Mutating a Minibinder Against a HigA Family Antidote Protein

The target is a bacterial addiction module antidote protein of the HigA family.

Target sequence: MSIRTEDLATMDFSDVATGEKLPPIHPGEILLEEFLKPMGITQYRLAKEIGVPQRRIGEIVAGKRAITADTGLRLSRFFGLNDSFWVGLQTDYDVEMARDKLADTLVAIQPWKENHQTFS

Starting binder sequence: MSLSELSLIERFVDFLEDDGIGADDEDVGDARRFVREVVREVRERDLGLSPAQRDLLIDSATVLRDAFDDAGFDIPARRTDRLIRRLERQR

Structure prediction before any mutation:
């Protein structure tokens, strides 16, 4: 029997690992380890093909530089991916880094509540 | 296991949606929803993958890989396949 979306909400994940939390991964690591290395593409060749300075690719791969929309579109075009692929990876990283830093602050923020319930 | 694998598969789900790959395929639709729910649960709870979550991701990613293959998107298909093999080694 196929698992349905509402069944996911009831699935027991109590056996989840309790060790170290997963570290945030800079999208430059994904570029290097999941694309460049397996495909045999050097950072120099990538920079040349997408028309950016080689130092920009090096800094991205080293985790020192964010992938902007401009660079992300160039990478997506080169790898044949959707336009938001690399910016999405950057957003994932930025959110995870901010969540770690802001943990106590975020807990203190009260979600907006619509207090418009009526008795019927 | 690192957040890179979760981020990667979530971006591939977005790619499938953006390009309409498998739009009429119920199994692809289910696989996309399963991936999103697992990734959301892992991120909200800030914990690693459970065995059940890993199994669900493997099954769902297999559907996504085949959808990419069928649509002729070799790079996403190969990257998804590499992810599947890595998840299987972690069982």
């Amino acid at each position: 029997m196929s698992i349905r979306t509402e069944d996911l909400a009831t699935m027991d994940f109590s056996d989840v690992a309790t060790g170290e939390k997963l570290p945030p991964i800079h999208p430059g690591e994904i570029l290097l380890e999941e694309f460049l290395k397996p495909m045999g593409i050097t950072q120099y060749r990538l920079a040349k093909e997408i028309g950016v300075p080689q130092r920009r690719i090096g800094e991205i791969v080293a985790g020192k530089r964010a992938i902007t929309a401009d660079t992300g579109l160039r990478l997506s075009r080169f790898f044949g991916l959707n336009d938001s692929f690399w910016v999405g990876l950057q957003t994932d990283y930025d959110v995870e880094m901010a969540r770690d830093k802001l943990a106590d602050t975020l807990v203190a923020i009260q979600p907006w509540k619509e207090n418009h319930q009526t008795f019927s | 296991m690192s957040l890179s694998e979760l981020s990667l598969i979530e971006r591939f789900v977005d790619f499938l949606e953006d390009d309409g790959i498998g739009a009429d395929d119920e199994d692809v639709g289910d696989a996309r929803r399963f991936v999103r729910e697992v990734v959301r649960e892992v991120r909200e709870r800030d914990l690693g993958l459970s065995p059940a979550q890993r199994d669900l991701l493997i099954d769902s990613a297999t559907v996504l890989r085949d959808a990419f293959d069928d649509a002729g998107f070799d790079i996403p298909a190969r990257r998804t396949d590499r992810l599947i093999r890595r998840l299987e080694r972690q069982r």

All structures and effects on binding described here came from computational prediction, not from laboratory measurement.

Round 1. The starting design, the first reference, was mutated from L to D at position 56, where the leucine in helix 3 grazed target I3. Predicted affinity was severely compromised. The variant could not be placed reliably on the target and was discarded. So faint a contact hardly explains the loss; a charge here may have disturbed the binder's own helical packing.

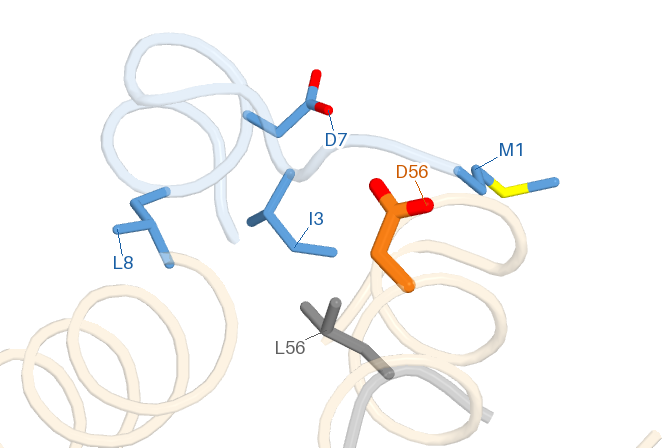
L to D at binder position 56 near target I3 and L8, with the old side chain gray, the new one orange and target residues blue. Here and below, any dashes link polar atoms that lie close in one sampled model; only those that persist from model to model count as bonds in the text.

Round 2. The mutation was L to W at position 3, in helix 1, where leucine lay against target L22, P23, P24 and E96. The variant was predicted to bind about as strongly as the reference, which was retained. Tryptophan kept L22 and P23 but exchanged the others for I25, suggesting that this target loop could accommodate nonpolar side chains of different sizes.

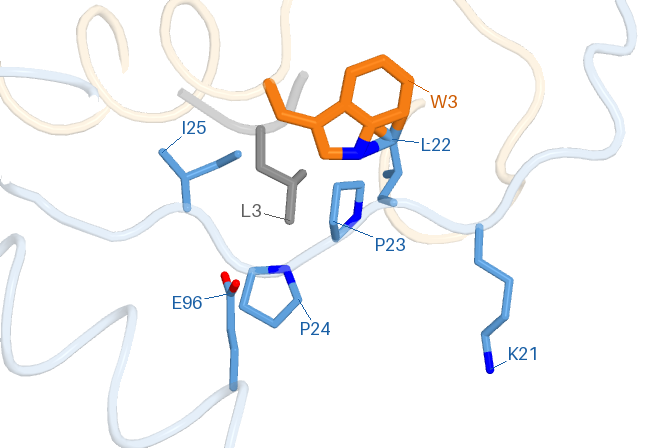
L to W at binder position 3, beside target L22, P23, P24, I25 and E96.

Round 3. F to S at position 15 was paired with R to Y at position 82. In helix 1, F15 rested on target L81 and N82; in helix 4, R82 formed a salt bridge with target E34 and touched P38. Together the mutations greatly weakened predicted binding and were dropped. No dependable complex emerged. Losing either the aromatic ring or the charge pair could have been responsible.

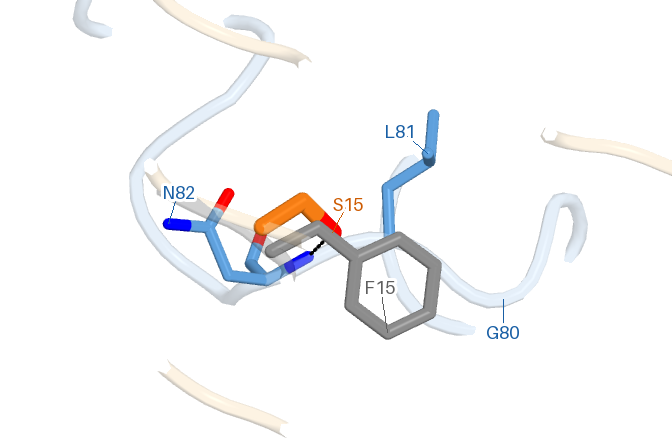
F to S at binder position 15, beside target G80, L81 and N82.

Round 4. The mutation was S to W at position 4, where serine in helix 1 met target I25 and I30. The variant showed essentially unchanged binding in the prediction and was not kept. Tryptophan also reached target E34, and the binder shifted: its R43 paired with target E96, while its L3 and I75 lost target P23 and F35, respectively. Gains and losses plausibly cancelled.

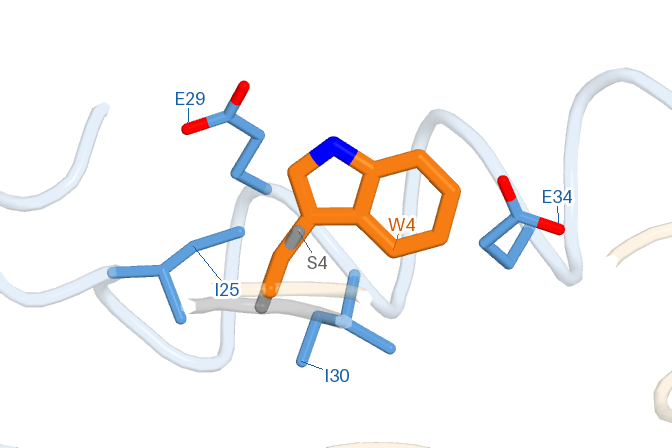
S to W at binder position 4, beside target I25, I30 and E34.

Round 5. Helix 1 received L to I at position 3 and R to F at position 11. L3 contacted target L22 to P24 and E96, while R11 lay along target F85, G88 and L89 and formed a salt bridge with D92. Against the target, this form was predicted to perform far worse than the reference, which stood. Its placement was uncertain. Since position 3 had tolerated tryptophan, suspicion fell on the loss of arginine, which offers both a nonpolar stem and a charged tip, although the branched isoleucine was not cleared.

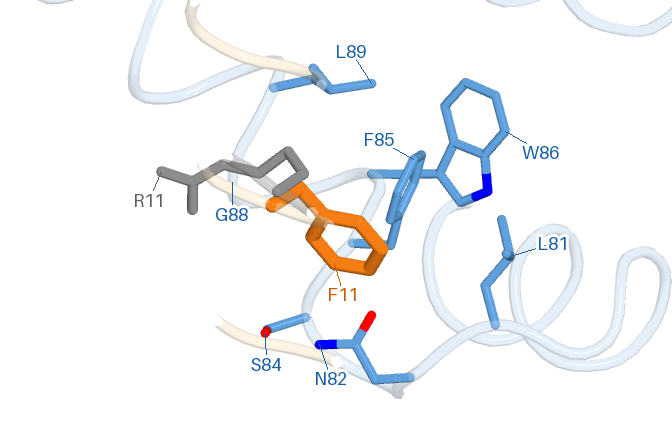
R to F at binder position 11, with the variant overlaid on the earlier design's pose near target F85, G88 and L89.

Round 6. The mutation was I to W at position 75, in helix 4, where isoleucine nestled against target F35, M39 and F79. Relative to the reference, predicted binding deteriorated, and isoleucine stayed. Tryptophan gave up M39, reached L81 and hydrogen-bonded to the backbone of target F79. Meanwhile binder P76 lost target L81, and binder R79 moved its side-chain contact from target F35 to E34. The large ring probably crowded a site better suited to a compact side chain.

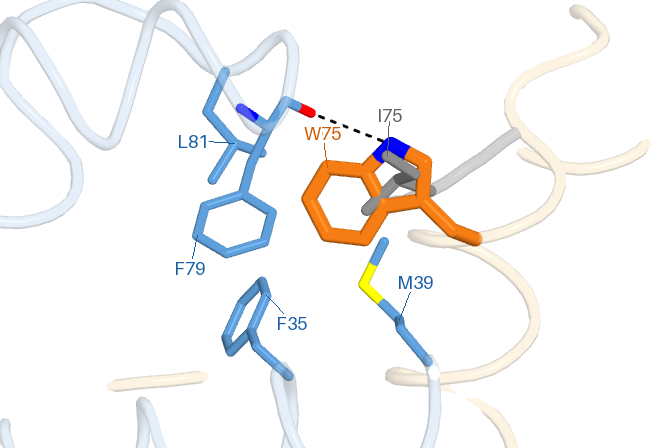
I to W at binder position 75, among target F35, M39, F79 and L81.

Round 7. The mutation was D to P at position 14, where aspartate only brushed target N82. Computed affinity fell sharply, and the mutation was rejected. The model found no convincing binding arrangement. Proline lacks the amide hydrogen needed within a helix, so it probably distorted helix 1 close to binder R11 and F15.

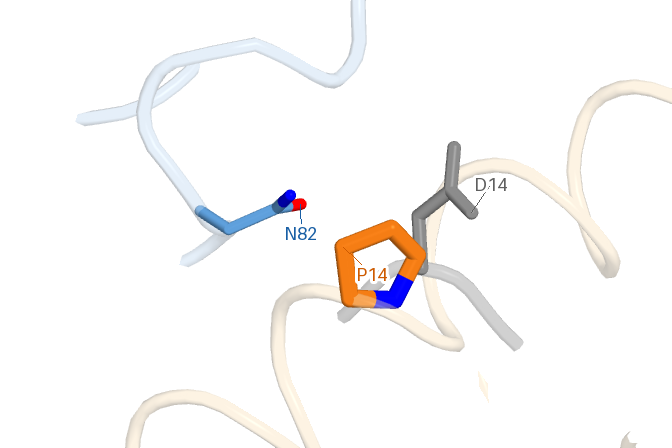
D to P at binder position 14, with the variant overlaid on the earlier design's pose near target N82.

Round 8. This round combined E to L at position 10, F to I at position 15, R to Y at position 45 and L to F at position 56. E10 sat near the like-charged target D92, and F15 covered target L81 and N82. R45 skimmed target F13 and V16, as L56 did target I3. The variant was predicted to bind far less strongly than the reference and was set aside. With no trustworthy complex, the cause could not be assigned, though F15 had again been replaced.

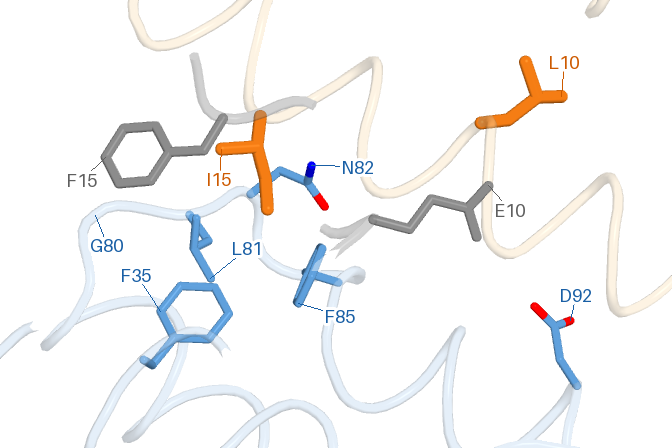
F to I at binder position 15 and E to L at position 10, with target L81, N82, F85 and D92.

Round 9. The mutation was S to T at position 50, a loop residue with no persistent target contact. It strengthened predicted binding, and the variant became the reference. Threonine touched target V16, so the added methyl group probably supplied useful nonpolar surface toward the target's N-terminal segment.

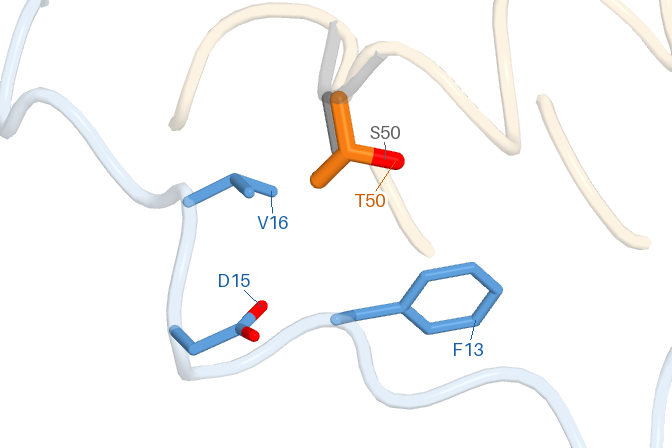
S to T at binder position 50, near target F13, D15 and V16.

Round 10. L to M at position 8 accompanied F to Y at position 15. In helix 1, L8 fitted against target E34, F35 and F85, and F15 against target L81 and N82. The variant showed much poorer predicted binding and was not adopted. Tyrosine preserved the contacts at position 15, but methionine retained only E34. Losing the target's aromatic rings was a likely cause, although a penalty from the tyrosine hydroxyl could not be excluded.

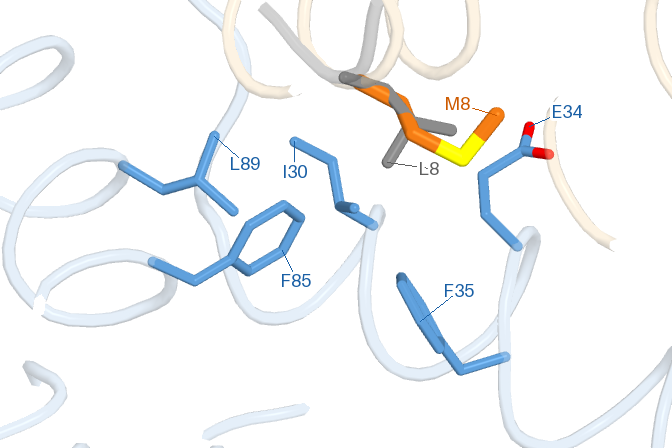
L to M at binder position 8, among target I30, E34, F35, F85 and L89.

Round 11. L to F at position 8 was combined with E to L at position 41. L8 contacted target E34, F35 and F85, whereas E41 in helix 2 had no regular partner on the target. This form was predicted to perform far worse than the reference, which remained in place. No reliable bound structure was obtained. Together with round 10, this suggested that leucine's shape mattered beyond its hydrophobicity, though neither round changed it alone.

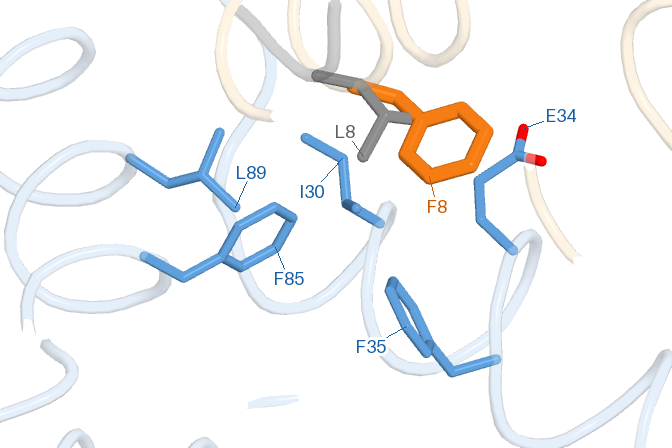
L to F at binder position 8, among target I30, E34, F35, F85 and L89.

Round 12. The mutations were E to H at position 5 and R to V at position 79. E5 in helix 1 made no lasting target contact; R79 in helix 4 hydrogen-bonded to the backbone of target E34 and leaned on F35 and P38. Relative to the reference, predicted binding improved greatly, and both were carried forward. Histidine touched target I30 and hydrogen-bonded to E34, while valine kept F35. Binder S2 gained target I25, and binder L3 gained contact with target E96 and a backbone-to-backbone hydrogen bond with P23. Replacing an acid near target E34 may have helped seat helix 1, and valine may have suited the nonpolar F35, but their contributions were not separated.

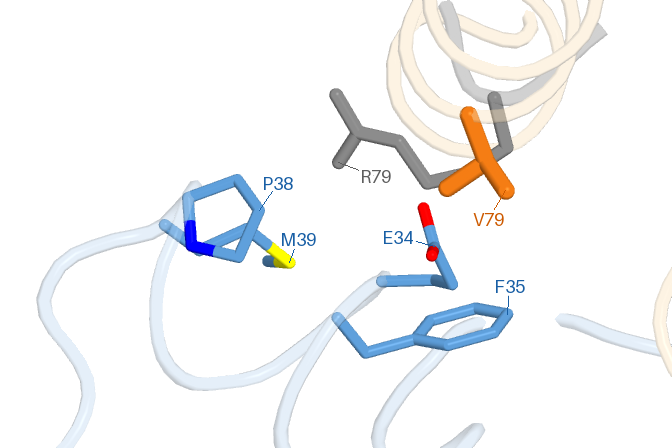
R to V at binder position 79, beside target E34, F35, P38 and M39.

Round 13. T to L at position 50 was joined by I to V at position 75. T50 touched target F13 and V16, and I75 touched target F35, M39 and F79. Predicted affinity was essentially unaltered, so the reference stayed. Valine preserved those contacts, while leucine moved to target A17. Binder F34 lost target I3 and L8, and binder E41 lost target F13, hinting that these outlying contacts counted for little.

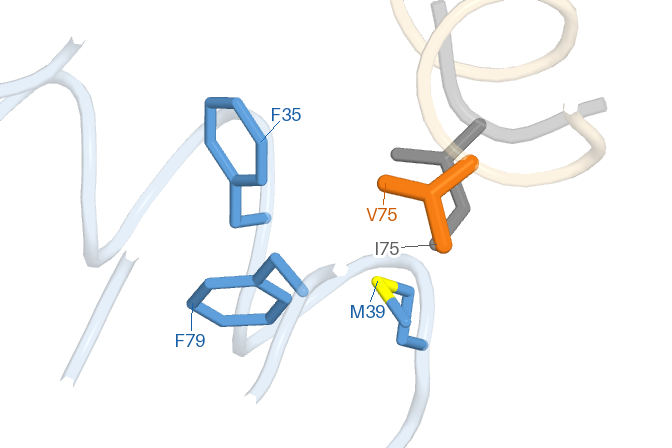
I to V at binder position 75, against target F35, M39 and F79.

Round 14. The mutations were E to Q at position 10, E to K at position 41, D to N at position 46 and S to N at position 60. E10 lay near target D92, E41 touched target F13, the loop residue D46 formed a salt bridge with target K21, and S60 in helix 3 grazed target M1. The variant was predicted to bind less strongly than the reference and was discarded. Q10 removed the like-charge pairing, K41 kept target F13 and N60 reached target S2. However, N46 touched target K21 without a salt bridge, and binder L6 lost target L22. These losses may have outweighed several new contacts elsewhere, though no mutation was isolated.

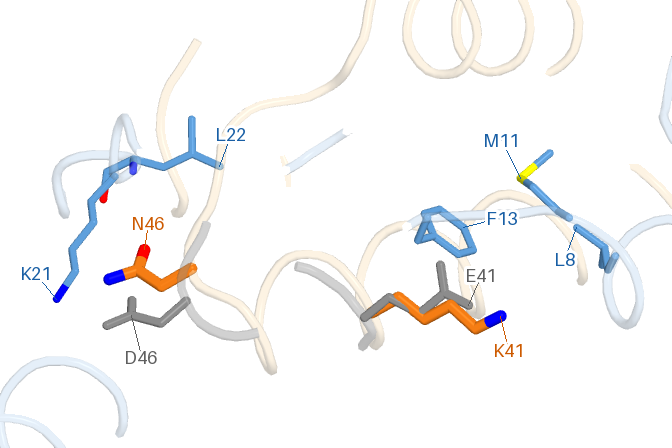
D to N at binder position 46 and E to K at position 41, with target F13, K21 and L22.

Round 15. L to M at position 6 came with L to S at position 47. L6 in helix 1 rested on target L22, and the loop residue L47 was at the edge of contact with target K21. The pair left predicted binding much as it was, and neither was kept. Methionine still met L22, while serine lightly brushed target E20 to L22. Apparently one substitution preserved the nonpolar contact and the other had little to lose.

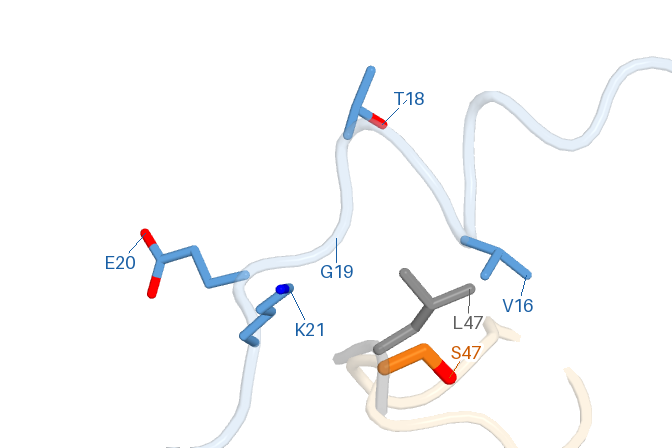
L to S at binder position 47, near target G19, E20 and K21.

Round 16. This round made S to T at position 4, E to P at position 26, F to R at position 34 and R to M at position 78. S4 touched target I25 and I30 and hydrogen-bonded to the I25 backbone. F34 in helix 2 lay on target M1, I3 and L8, while E26 and R78 had no consistent target partners. The variant showed better predicted binding and became the reference. T4 preserved serine's interactions, and neither P26 nor R34 engaged the target steadily. M78 in helix 4 reached target P38 and M39, and binder V79 gained target E34, although binder L8, E41 and L56 each lost some contact. Extending the nonpolar face of helix 4 was a plausible benefit, but the credit belonged to the set.

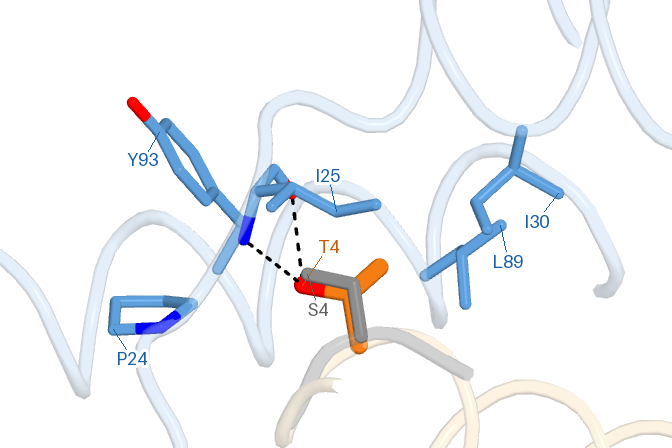
S to T at binder position 4, near target P24, I25 and I30.

Round 17. L to H at position 47 was paired with I to V at position 75. L47 skimmed target G19 and E20, and I75 contacted target F35, M39 and F79. This form was predicted to perform on a par with the reference, which was retained. Histidine made only glancing contact with target A17 and K21, and valine kept target F35 and M39 but lost F79. As in round 13, a slightly smaller branched side chain seemed sufficient.

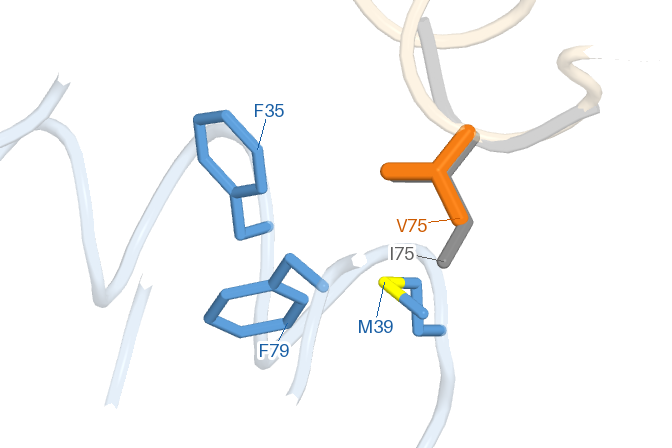
I to V at binder position 75, beside target F35, M39 and F79.

The best design was that of round 16, which differed from the start by T4, H5, P26, R34, T50, M78 and V79. It was predicted to bind far better than the starting design, and its interface was modelled with confidence.

Final binder sequence: MSLTHLSLIERFVDFLEDDGIGADDPDVGDARRRVREVVREVRERDLGLTPAQRDLLIDSATVLRDAFDDAGFDIPAMVTDRLIRRLERQR

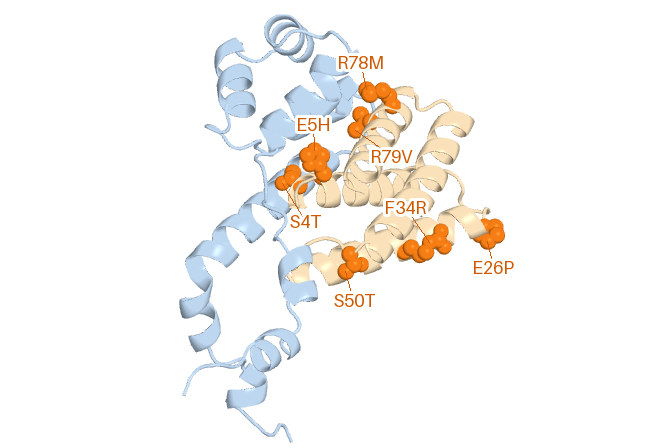
The whole final complex, with the target pale blue, the binder pale orange and side chains that differ from the start as orange spheres.

The predictions favored an interface carried by binder helices 1 and 4. On helix 1, they favored leucine at position 8 against target I30, F35, F85 and L89, phenylalanine at 15 against target L81 and N82, and arginine at 11 lying across target F85 to pair with D92. These preferences were inferred from combined mutations. Near the helix's start, nonpolar residues at 3 and 6 covered target L22, a small hydroxyl residue at 4 bonded to the target I25 backbone, and histidine at 5 bonded to target E34, with some latitude in size at 3, 4 and 6.

On helix 4, the predictions favored compact branched residues at 75 and 79 and methionine at 78, facing the target's nonpolar F35, P38 and M39. Complementary charges bordered these surfaces in the best design: binder R82 and R86 with target E34, binder R43 with target D92 and E96, and binder D46 with target K21. Threonine was preferred over serine at 50, while position 47 appeared permissive. The predictions argued against proline in the middle of helix 1, aspartate at 56 and tryptophan at 75, and urged caution in replacing binder L8, R11 or F15 or in removing the salt bridges.